Designing a minibinder against an Acidimicrobiia lipoprotein

A phenylalanine in a loop marks the site considered here, on the lipoprotein with Yx(FWY)xxD motif from Acidimicrobiia. Around it lie a short strand, a helical stretch and glycine-rich loops.

Target sequence: MTFSTTSVAGLGTVVVDGAGRTVYILTTGDHTNVPCDDASGCTKAWPDLPLPDGVTSAKAGTGIDASLLGTKKLADGETYPTYNGWLMYEFAGDGGPGQGKGQGIHSFGGTWYALMANGNPVSGGGAAATSPTTGAASSGAGTPGY

The starting binder, 66 residues long: GPPLSEEEREEEEMLRDFESIMDEMMRRGVVDPRFFLRFLRYLRRRNPRAFRRFFEKYYRKFFLRR

Modelled complex:
Amino acid sequence: MTFSTTSVAGLGTVVVDGAGRTVYILTTGDHTNVPCDDASGCTKAWPDLPLPDGVTSAKAGTGIDASLLGTKKLADGETYPTYNGWLMYEFAGDGGPGQGKGQGIHSFGGTWYALMANGNPVSGGGAAATSPTTGAASSGAGTPGY
Amino acid sequence: GPPLSEEEREEEEMLRDFESIMDEMMRRGVVDPRFFLRFLRYLRRRNPRAFRRFFEKYYRKFFLRR
């Protein structure tokens, strides 16, 4: 399973899965995954992406920071890829690649966001909320006083 | 009357979640019938009352000209 990036109208450059579909995360804003499981019906709207049998890791495609790829084994016995600690899902309302219709939807206990290549959720309709700290942080080699 | 059971509350929250998605997608003008039918099939198996409520709320918005 390979993740890559692509440009999606209204979202900028975002993480996509091996089918080229935009991936989303579910959070309340605290960098913690809100659970999305079949018992709640969540995975009917937001399909999960378990690694295939015999696959122990995802691969970094174009634009992906391989150091941000990880895995998490969940209680269902499946291993799931993560990006910057985020469990990733598709949106069933996206008709195919190049769509980002799930962005900003409130459901299943949180808000759904696409992911940028740096592993942060897309804020609003763009990346503006994540830019200020990125610019300041690069000047001192990693300790800008936060 | 008695308060909703935990199961009844969970089912109401699930229905609200699917409606939240449907309402937002319809507001954006981007939902198609396959997406609607995906939820209907799931609800029909899990909760026939929720299925009827969901169907009746959205059926006319998709099939007004029928």

That phenylalanine is target F91. Binder helix 1 lies along the strand formed by target G104 to S107, while helix 2 faces target A39 to A45 and F91 to G93. Below, residues belong to the binder unless marked as the target's. All structures and effects on binding come from computer prediction, not laboratory measurement.

1. Q: In helix 1, M25 rests against target F91 and G93, and R28 hydrogen-bonds to the backbone of target K101 and Q103. Is M25F+R28V expected to keep, gain or lose binding? A: It is likely to lose a great deal, so the starting design stays. No reliable bound arrangement emerges. Valine cannot make arginine's side-chain hydrogen bonds, and a rigid ring may not fit where methionine does, but either swap could be responsible.

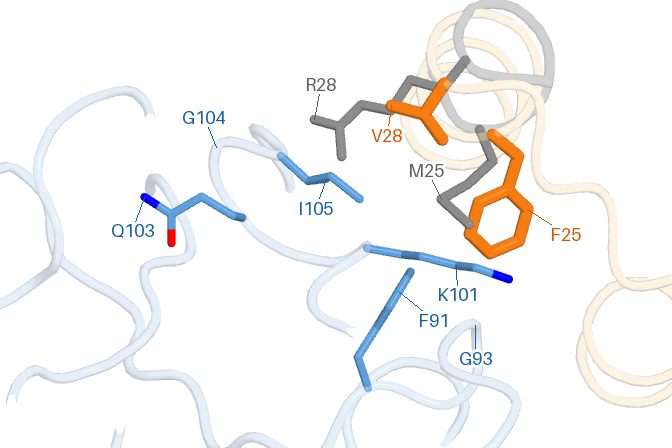
M25F+R28V overlaid on the earlier pose, with old side chains gray, new ones orange, and target residues, including F91, G93, K101 and Q103, blue. Only one of the repeated predictions is pictured each time, with dashes for its possible hydrogen bonds; a bond that most other predictions lack is treated as absent in the text.

2. Q: M14, in helix 1, only grazes target S40 and G41. Which is predicted to bind more strongly, M14Q or the best design so far? A: The existing design appears stronger and is kept. The variant's placement is uncertain. Glutamine is similar in length but polar, so a little nonpolar cover may help here, though such light contact explains little.

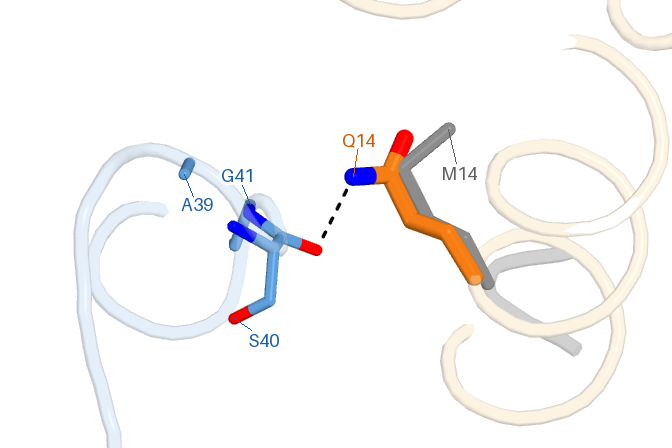
M14Q beside target A39, S40 and G41.

3. Q: R28W puts tryptophan in place of the arginine that reaches the backbone of target K101 and Q103. Is the variant modelled to bind less or more avidly? A: Far less avidly in the model, and R28 stays. The binder finds no convincing seat. This lone swap suggests that arginine's reach and multiple hydrogen-bond donors matter, and that aromatic bulk is no substitute.

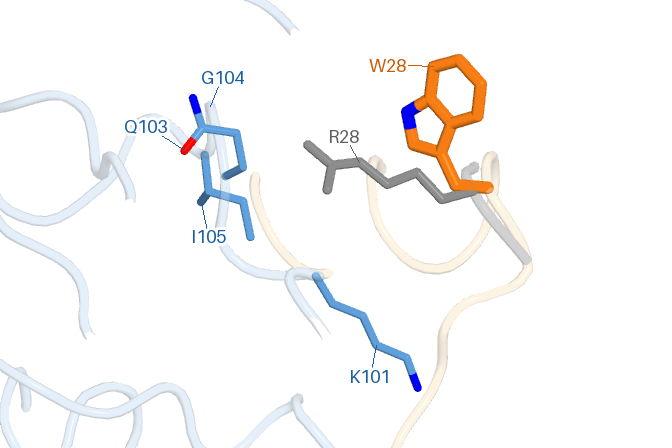
R28W overlaid on the earlier pose, near target K101, Q103, G104 and I105.

4. Q: F35, in helix 2, lies against target F91, A92 and G93. What is the verdict on F35Y? A: Very unfavourable; predicted binding falls sharply, and the swap is dropped. The complex is too uncertain to show new contacts. Tyrosine adds only a hydroxyl, which may crowd the target loop or be buried without a partner.

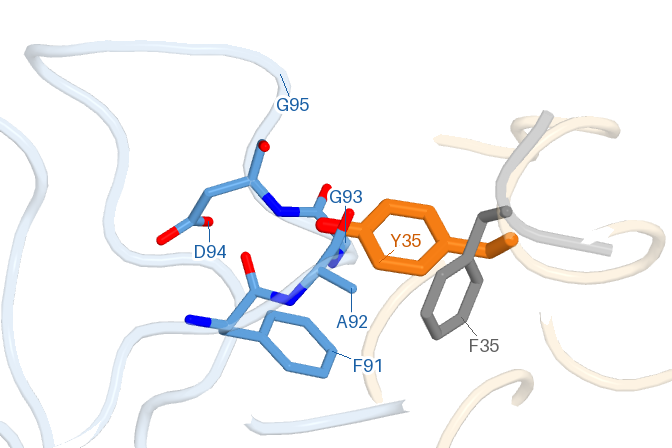
F35Y overlaid on the earlier pose, against target F91 to G95.

5. Q: E24 in helix 1 brushes target I105, and R28 bonds to target K101 and Q103. R38 in helix 2 bonds to the backbone of target K44 and touches target A92. Should E24Y+R28Y+R38Q keep, gain or lose binding? A: A large loss is expected, and none of the swaps is kept. There is no dependable pose. Another aromatic at position 28 could be enough to explain this, leaving the other two swaps unjudged.

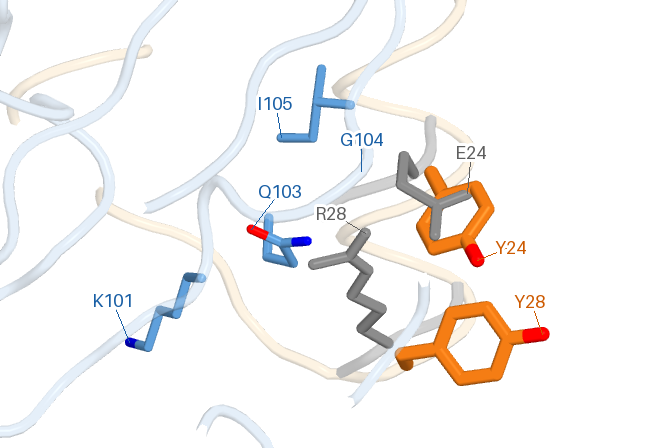
E24Y+R28Y overlaid on the earlier pose, near target K101, Q103 and I105.

6. Q: V30, in the loop between the helices, touches target K101 and bonds to it through its own backbone. In helix 2, F39 meets target A45, and Y42 covers target G41 and K44. How does V30Q+F39Y+Y42D rank against the best design so far? A: The existing design is predicted to bind much more strongly and stays. The variant cannot be placed reliably. All three swaps add polarity, and trading a ring for a short, charged aspartate is one plausible cause.

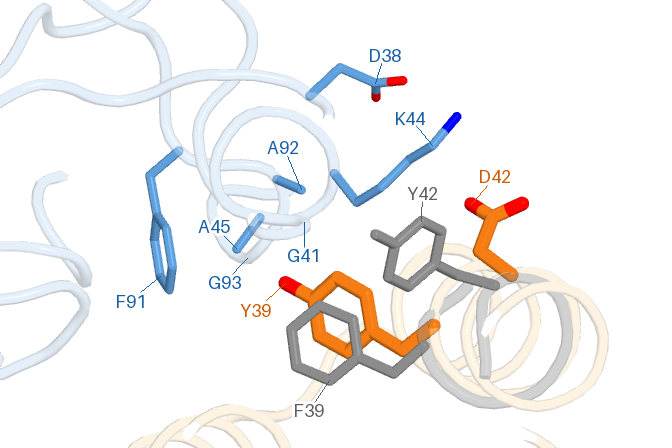
F39Y+Y42D overlaid on the earlier pose, near target G41, K44, A45 and F91.

7. Q: D17 in helix 1 sits against target S107 and F108, bonding to the latter's backbone. F35 covers target F91 to G93, and F39 touches target A45. Would D17S+F35L+F39Y bind less or more avidly? A: Much less avidly, by prediction, so all three are discarded. No clear binding mode appears. Serine may be too short for the hydrogen bond, or the hydroxyl at 39 may be unwelcome; this round cannot separate the swaps.

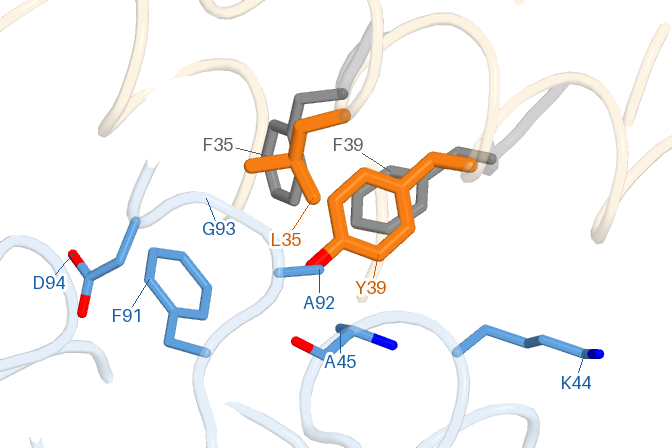
F35L+F39Y overlaid on the earlier pose, near target A45, F91, A92 and G93.

8. Q: R38 hydrogen-bonds to the backbone of target K44 and leans on target A92. What verdict does R38L earn? A: Favourable; predicted binding goes up, and this becomes the best design so far. Leucine gives up the hydrogen bond and the contact with target A92, and rests against target K44. It probably suits that lysine's hydrocarbon stem, and removing a positive charge beside the lysine may also help.

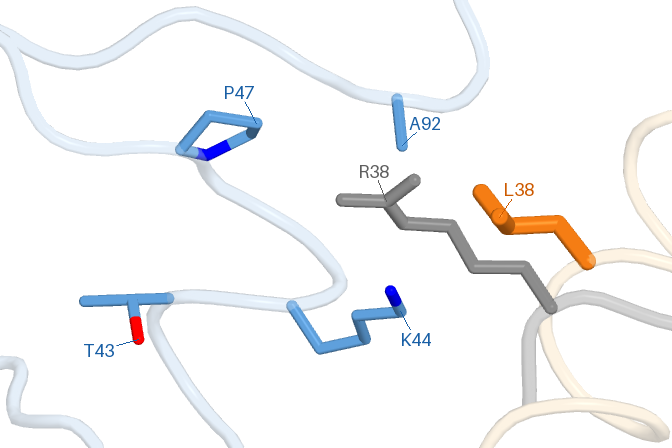
R38L among target T43, K44, P47 and A92.

9. Q: The new L38 touches target K44, and Y42, one helical turn along, lies on target G41 and K44. Is L38Y+Y42G expected to keep, gain or lose binding? A: It is likely to lose heavily, so the R38L design stands. Its position on the target is unresolved. Glycine removes a broad contact and tends to loosen helices, and a ring at 38 apparently fails to compensate or does harm itself.

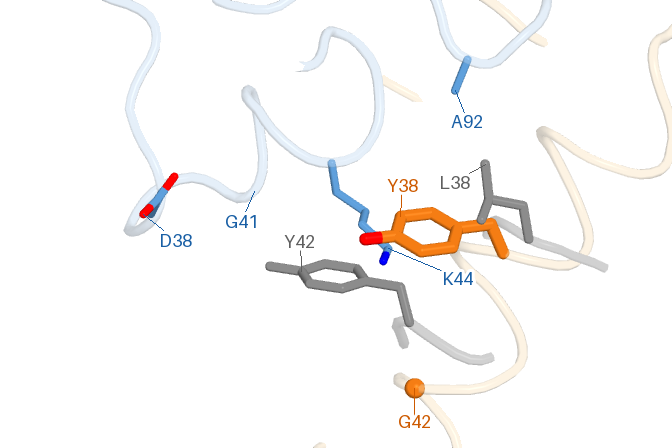
L38Y+Y42G overlaid on the earlier pose, near target D38, G41, K44 and A92.

10. Q: D17 bonds to the backbone of target F108, and R28 to that of target K101 and Q103. Which binds more strongly, D17G+R28I or the best design so far? A: The existing design, by a wide predicted margin, and it is retained. The variant has no trustworthy pose. Neither replacement can form side-chain hydrogen bonds, so helix 1 probably loses a fastening at each end of the target strand.

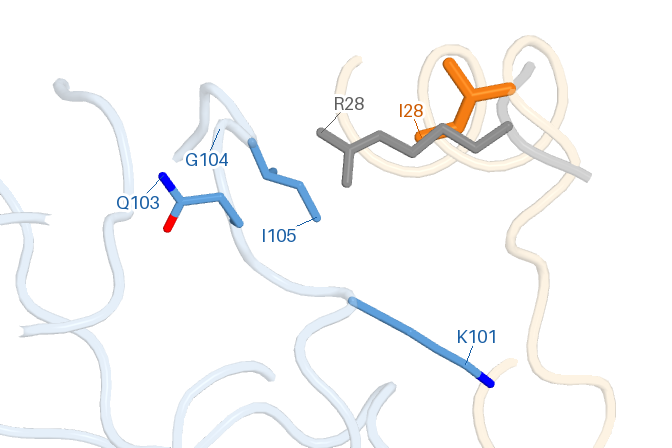
R28I overlaid on the earlier pose, near target K101, Q103, G104 and I105.

11. Q: I21, in helix 1, nestles among target F91, I105 and S107. Does I21T bind less or more avidly? A: It is modelled as far less avid, and I21 stays. The model cannot settle on a complex. Threonine keeps the branched shape but is smaller and polar, probably a poor match for this largely hydrophobic patch.

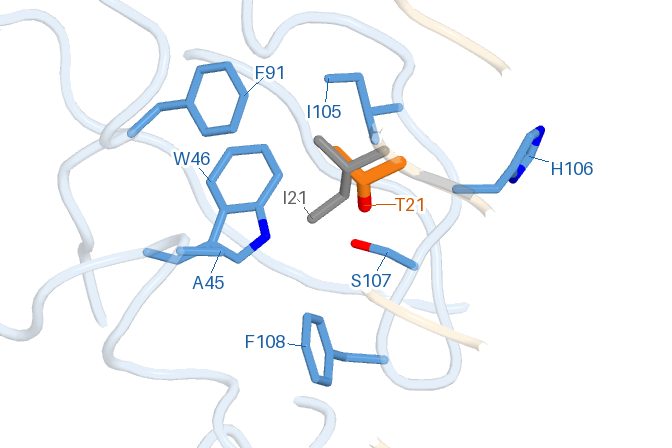
I21T overlaid on the earlier pose, among target W46, F91, I105 and S107.

12. Q: F18 in helix 1 contacts target G41 and F108, F35 covers target F91 to G93, and Y42 meets target G41 and K44. What is the verdict on F18K+F35A+Y42R? A: Strongly unfavourable; computed binding drops, and nothing carries forward. No credible interface remains to inspect. Three rings vanish together and positive charge arrives near target K44, any of which might hurt.

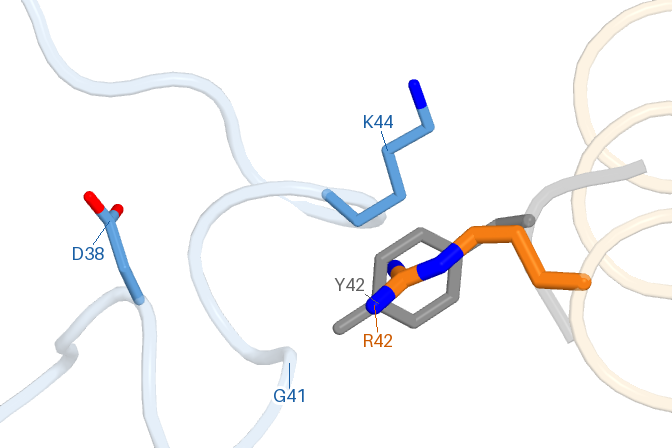
Y42R overlaid on the earlier pose, beside target D38, G41 and K44.

13. Q: Y42G, now alone, removes the ring lying over target G41 and K44. Should it keep, gain or lose binding? A: A large loss is predicted, and Y42 remains. The binder is not placed with any certainty. This swap alone could account for round 9, though the cost may come from lost contact, a floppier helix or both.

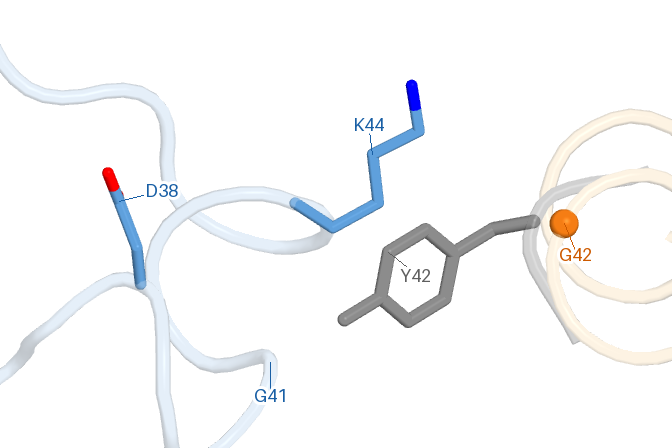
Y42G overlaid on the earlier pose, beside target D38, G41 and K44.

14. Q: I21V trims one carbon from the side chain touching target F91, I105 and S107. How does it rank against the best design so far? A: The existing design appears far stronger in the prediction and stays. The variant's contacts cannot be read reliably. Valine is nonpolar yet fails as threonine does, suggesting that the patch needs isoleucine's full reach.

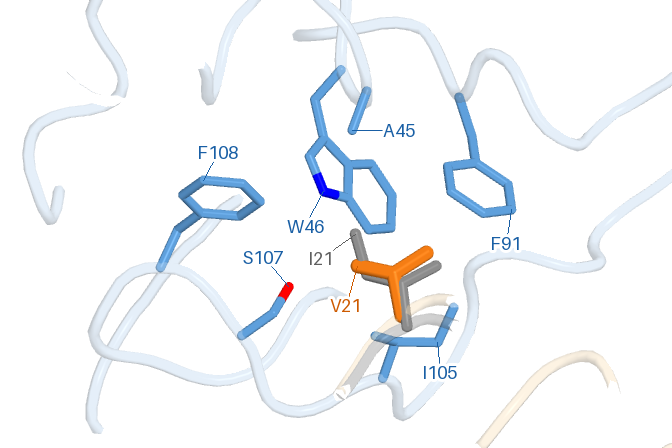
I21V among target A45, W46, F91, I105, S107 and F108.

15. Q: R28 bonds to target K101 and Q103, F35 rests on target F91 to G93, and L38 touches target K44. Would R28T+F35N+L38K bind less or more avidly? A: Much less avidly, the model predicts, and the set is dropped. No firm pose results. Losing R28 may suffice, although a polar residue at 35 and a lysine facing a lysine could add to the damage.

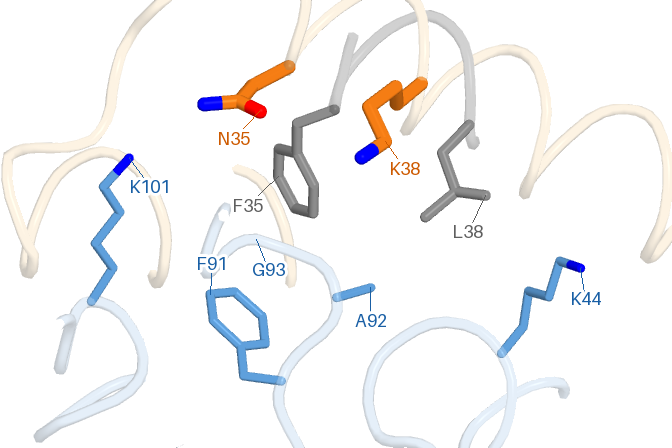
F35N+L38K overlaid on the earlier pose, near target K44, F91, A92 and G93.

16. Q: Along helix 1, F18 meets target G41 and F108, S20 bonds to the backbone of target H106, and E24 skims target I105. What verdict does F18Y+S20N+E24R receive? A: Very unfavourable; expected binding falls steeply, and the R38L design stays. The docking is uncertain. Asparagine may disturb serine's short hydrogen bond, or the new hydroxyl may crowd the target, but no swap is isolated.

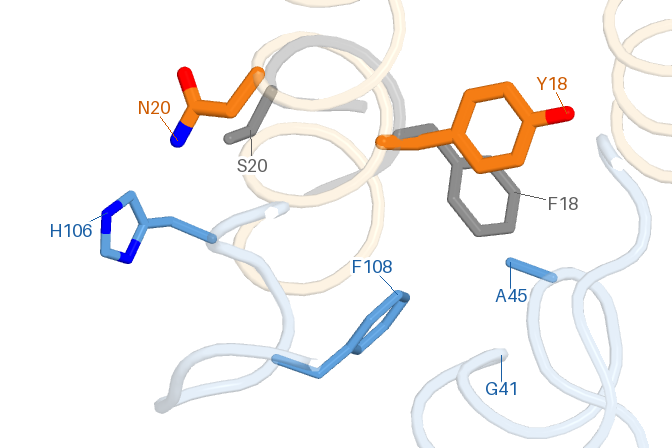
F18Y+S20N overlaid on the earlier pose, near target G41, A45, H106 and F108.

17. Q: D17 bonds to target F108, M25 now touches target F91, K101 and I105, and V30 leans on target K101. Is D17I+M25D+V30Y expected to keep, gain or lose binding? A: It is likely to lose much of it and is set aside. No convincing complex forms. A lost hydrogen bond, a charge against hydrophobic residues and extra bulk in the loop are all possible causes.

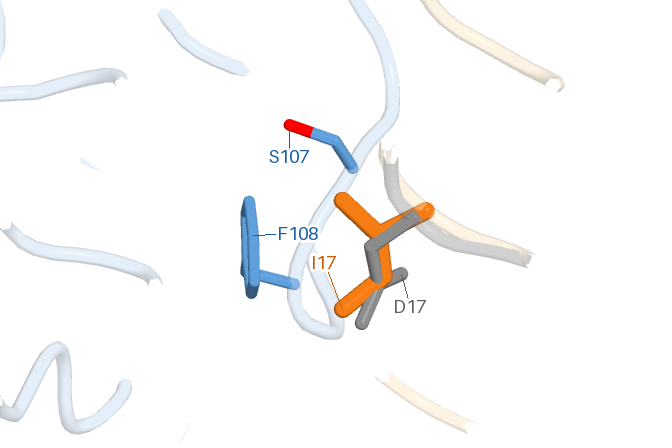
D17I overlaid on the earlier pose, beside target S107 and F108.

18. Q: E13 in helix 1 has no lasting target contact, while F35 covers target F91, A92 and G93. Which is predicted to bind more strongly, E13A+F35L or the best design so far? A: The variant appears stronger, and both swaps join R38L. L35 touches target A92 and G93 but loses target F91, and A13 makes no steady contact. R45 now sits near the like-charged target K44, so the contacts do not explain the gain. Leucine may fit the loop more easily, or alanine may steady the helix. In hindsight, D17S or F39Y looks the likelier problem in round 7.

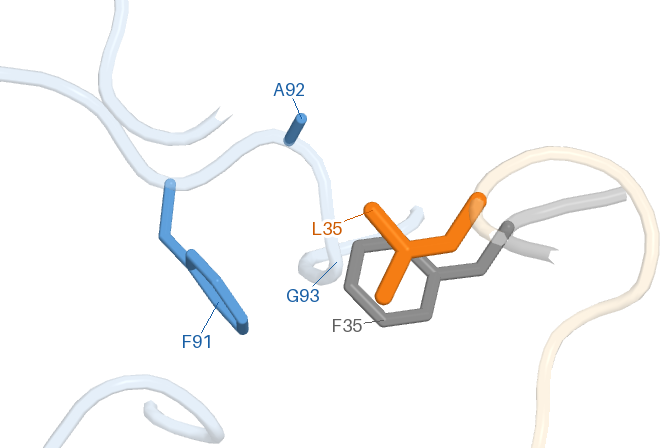
F35L against target F91, A92 and G93.

19. Q: E10 and E19 in helix 1 make no regular contact with the target, and F39 rests on target A45. Does E10A+E19M+F39L bind less or more avidly? A: More avidly, by prediction, and all three are kept. L39 still touches target A45, while A10 and M19 gain no steady contacts. The cause is unclear: leucine may fit better, or shedding two glutamates may ease repulsion within the acidic helix.

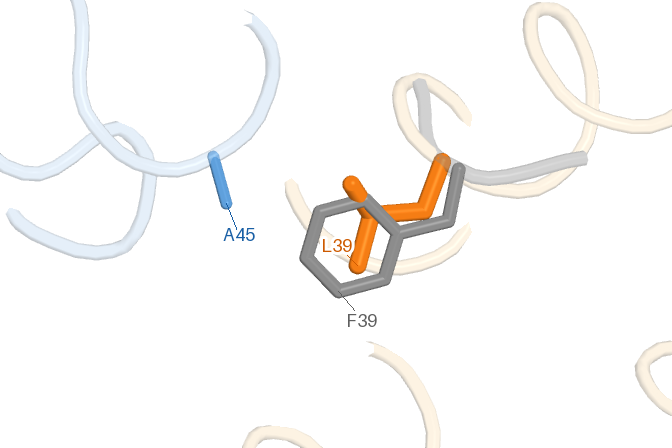
F39L beside target A45.

The best design overall carries E10A+E13A+E19M+F35L+R38L+F39L. It is predicted to bind far better than the start, with a confidently modelled interface.

Final sequence: GPPLSEEERAEEAMLRDFMSIMDEMMRRGVVDPRLFLLLLRYLRRRNPRAFRRFFEKYYRKFFLRR

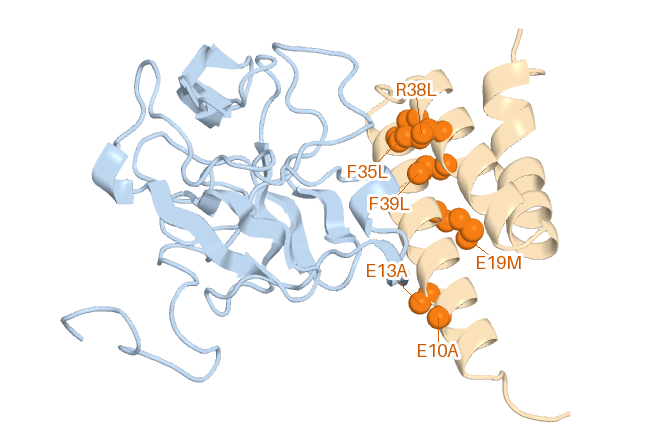
The whole final complex, target pale blue and binder pale orange, with side chains that differ from the start as orange spheres.

What does this target want from a binder? The predictions favor a closely fitted hydrophobic centre, with I21 against target F91 and I105, flanked by F18 and M25, and with M14 over target S40 and G41. Around it, the preferred design hydrogen-bonds to the target backbone: D17 to target F108, S20 to target H106, R28 to target K101 and Q103, and R46 to target A39. Of these four, only R28 is tested alone, and R46 is never varied. V30 holds the connecting loop against target K101.

On helix 2, the predictions favor tyrosine at 42 and leucine at 35, 38 and 39. Of the leucines, only L38 has its benefit isolated, although it makes no steady target contact in the final complex. The other two arrive together with the loss of outlying glutamates. The predictions argue against shortening I21, replacing R28, making position 14 polar, putting tyrosine at 35 or stripping the side chain from Y42.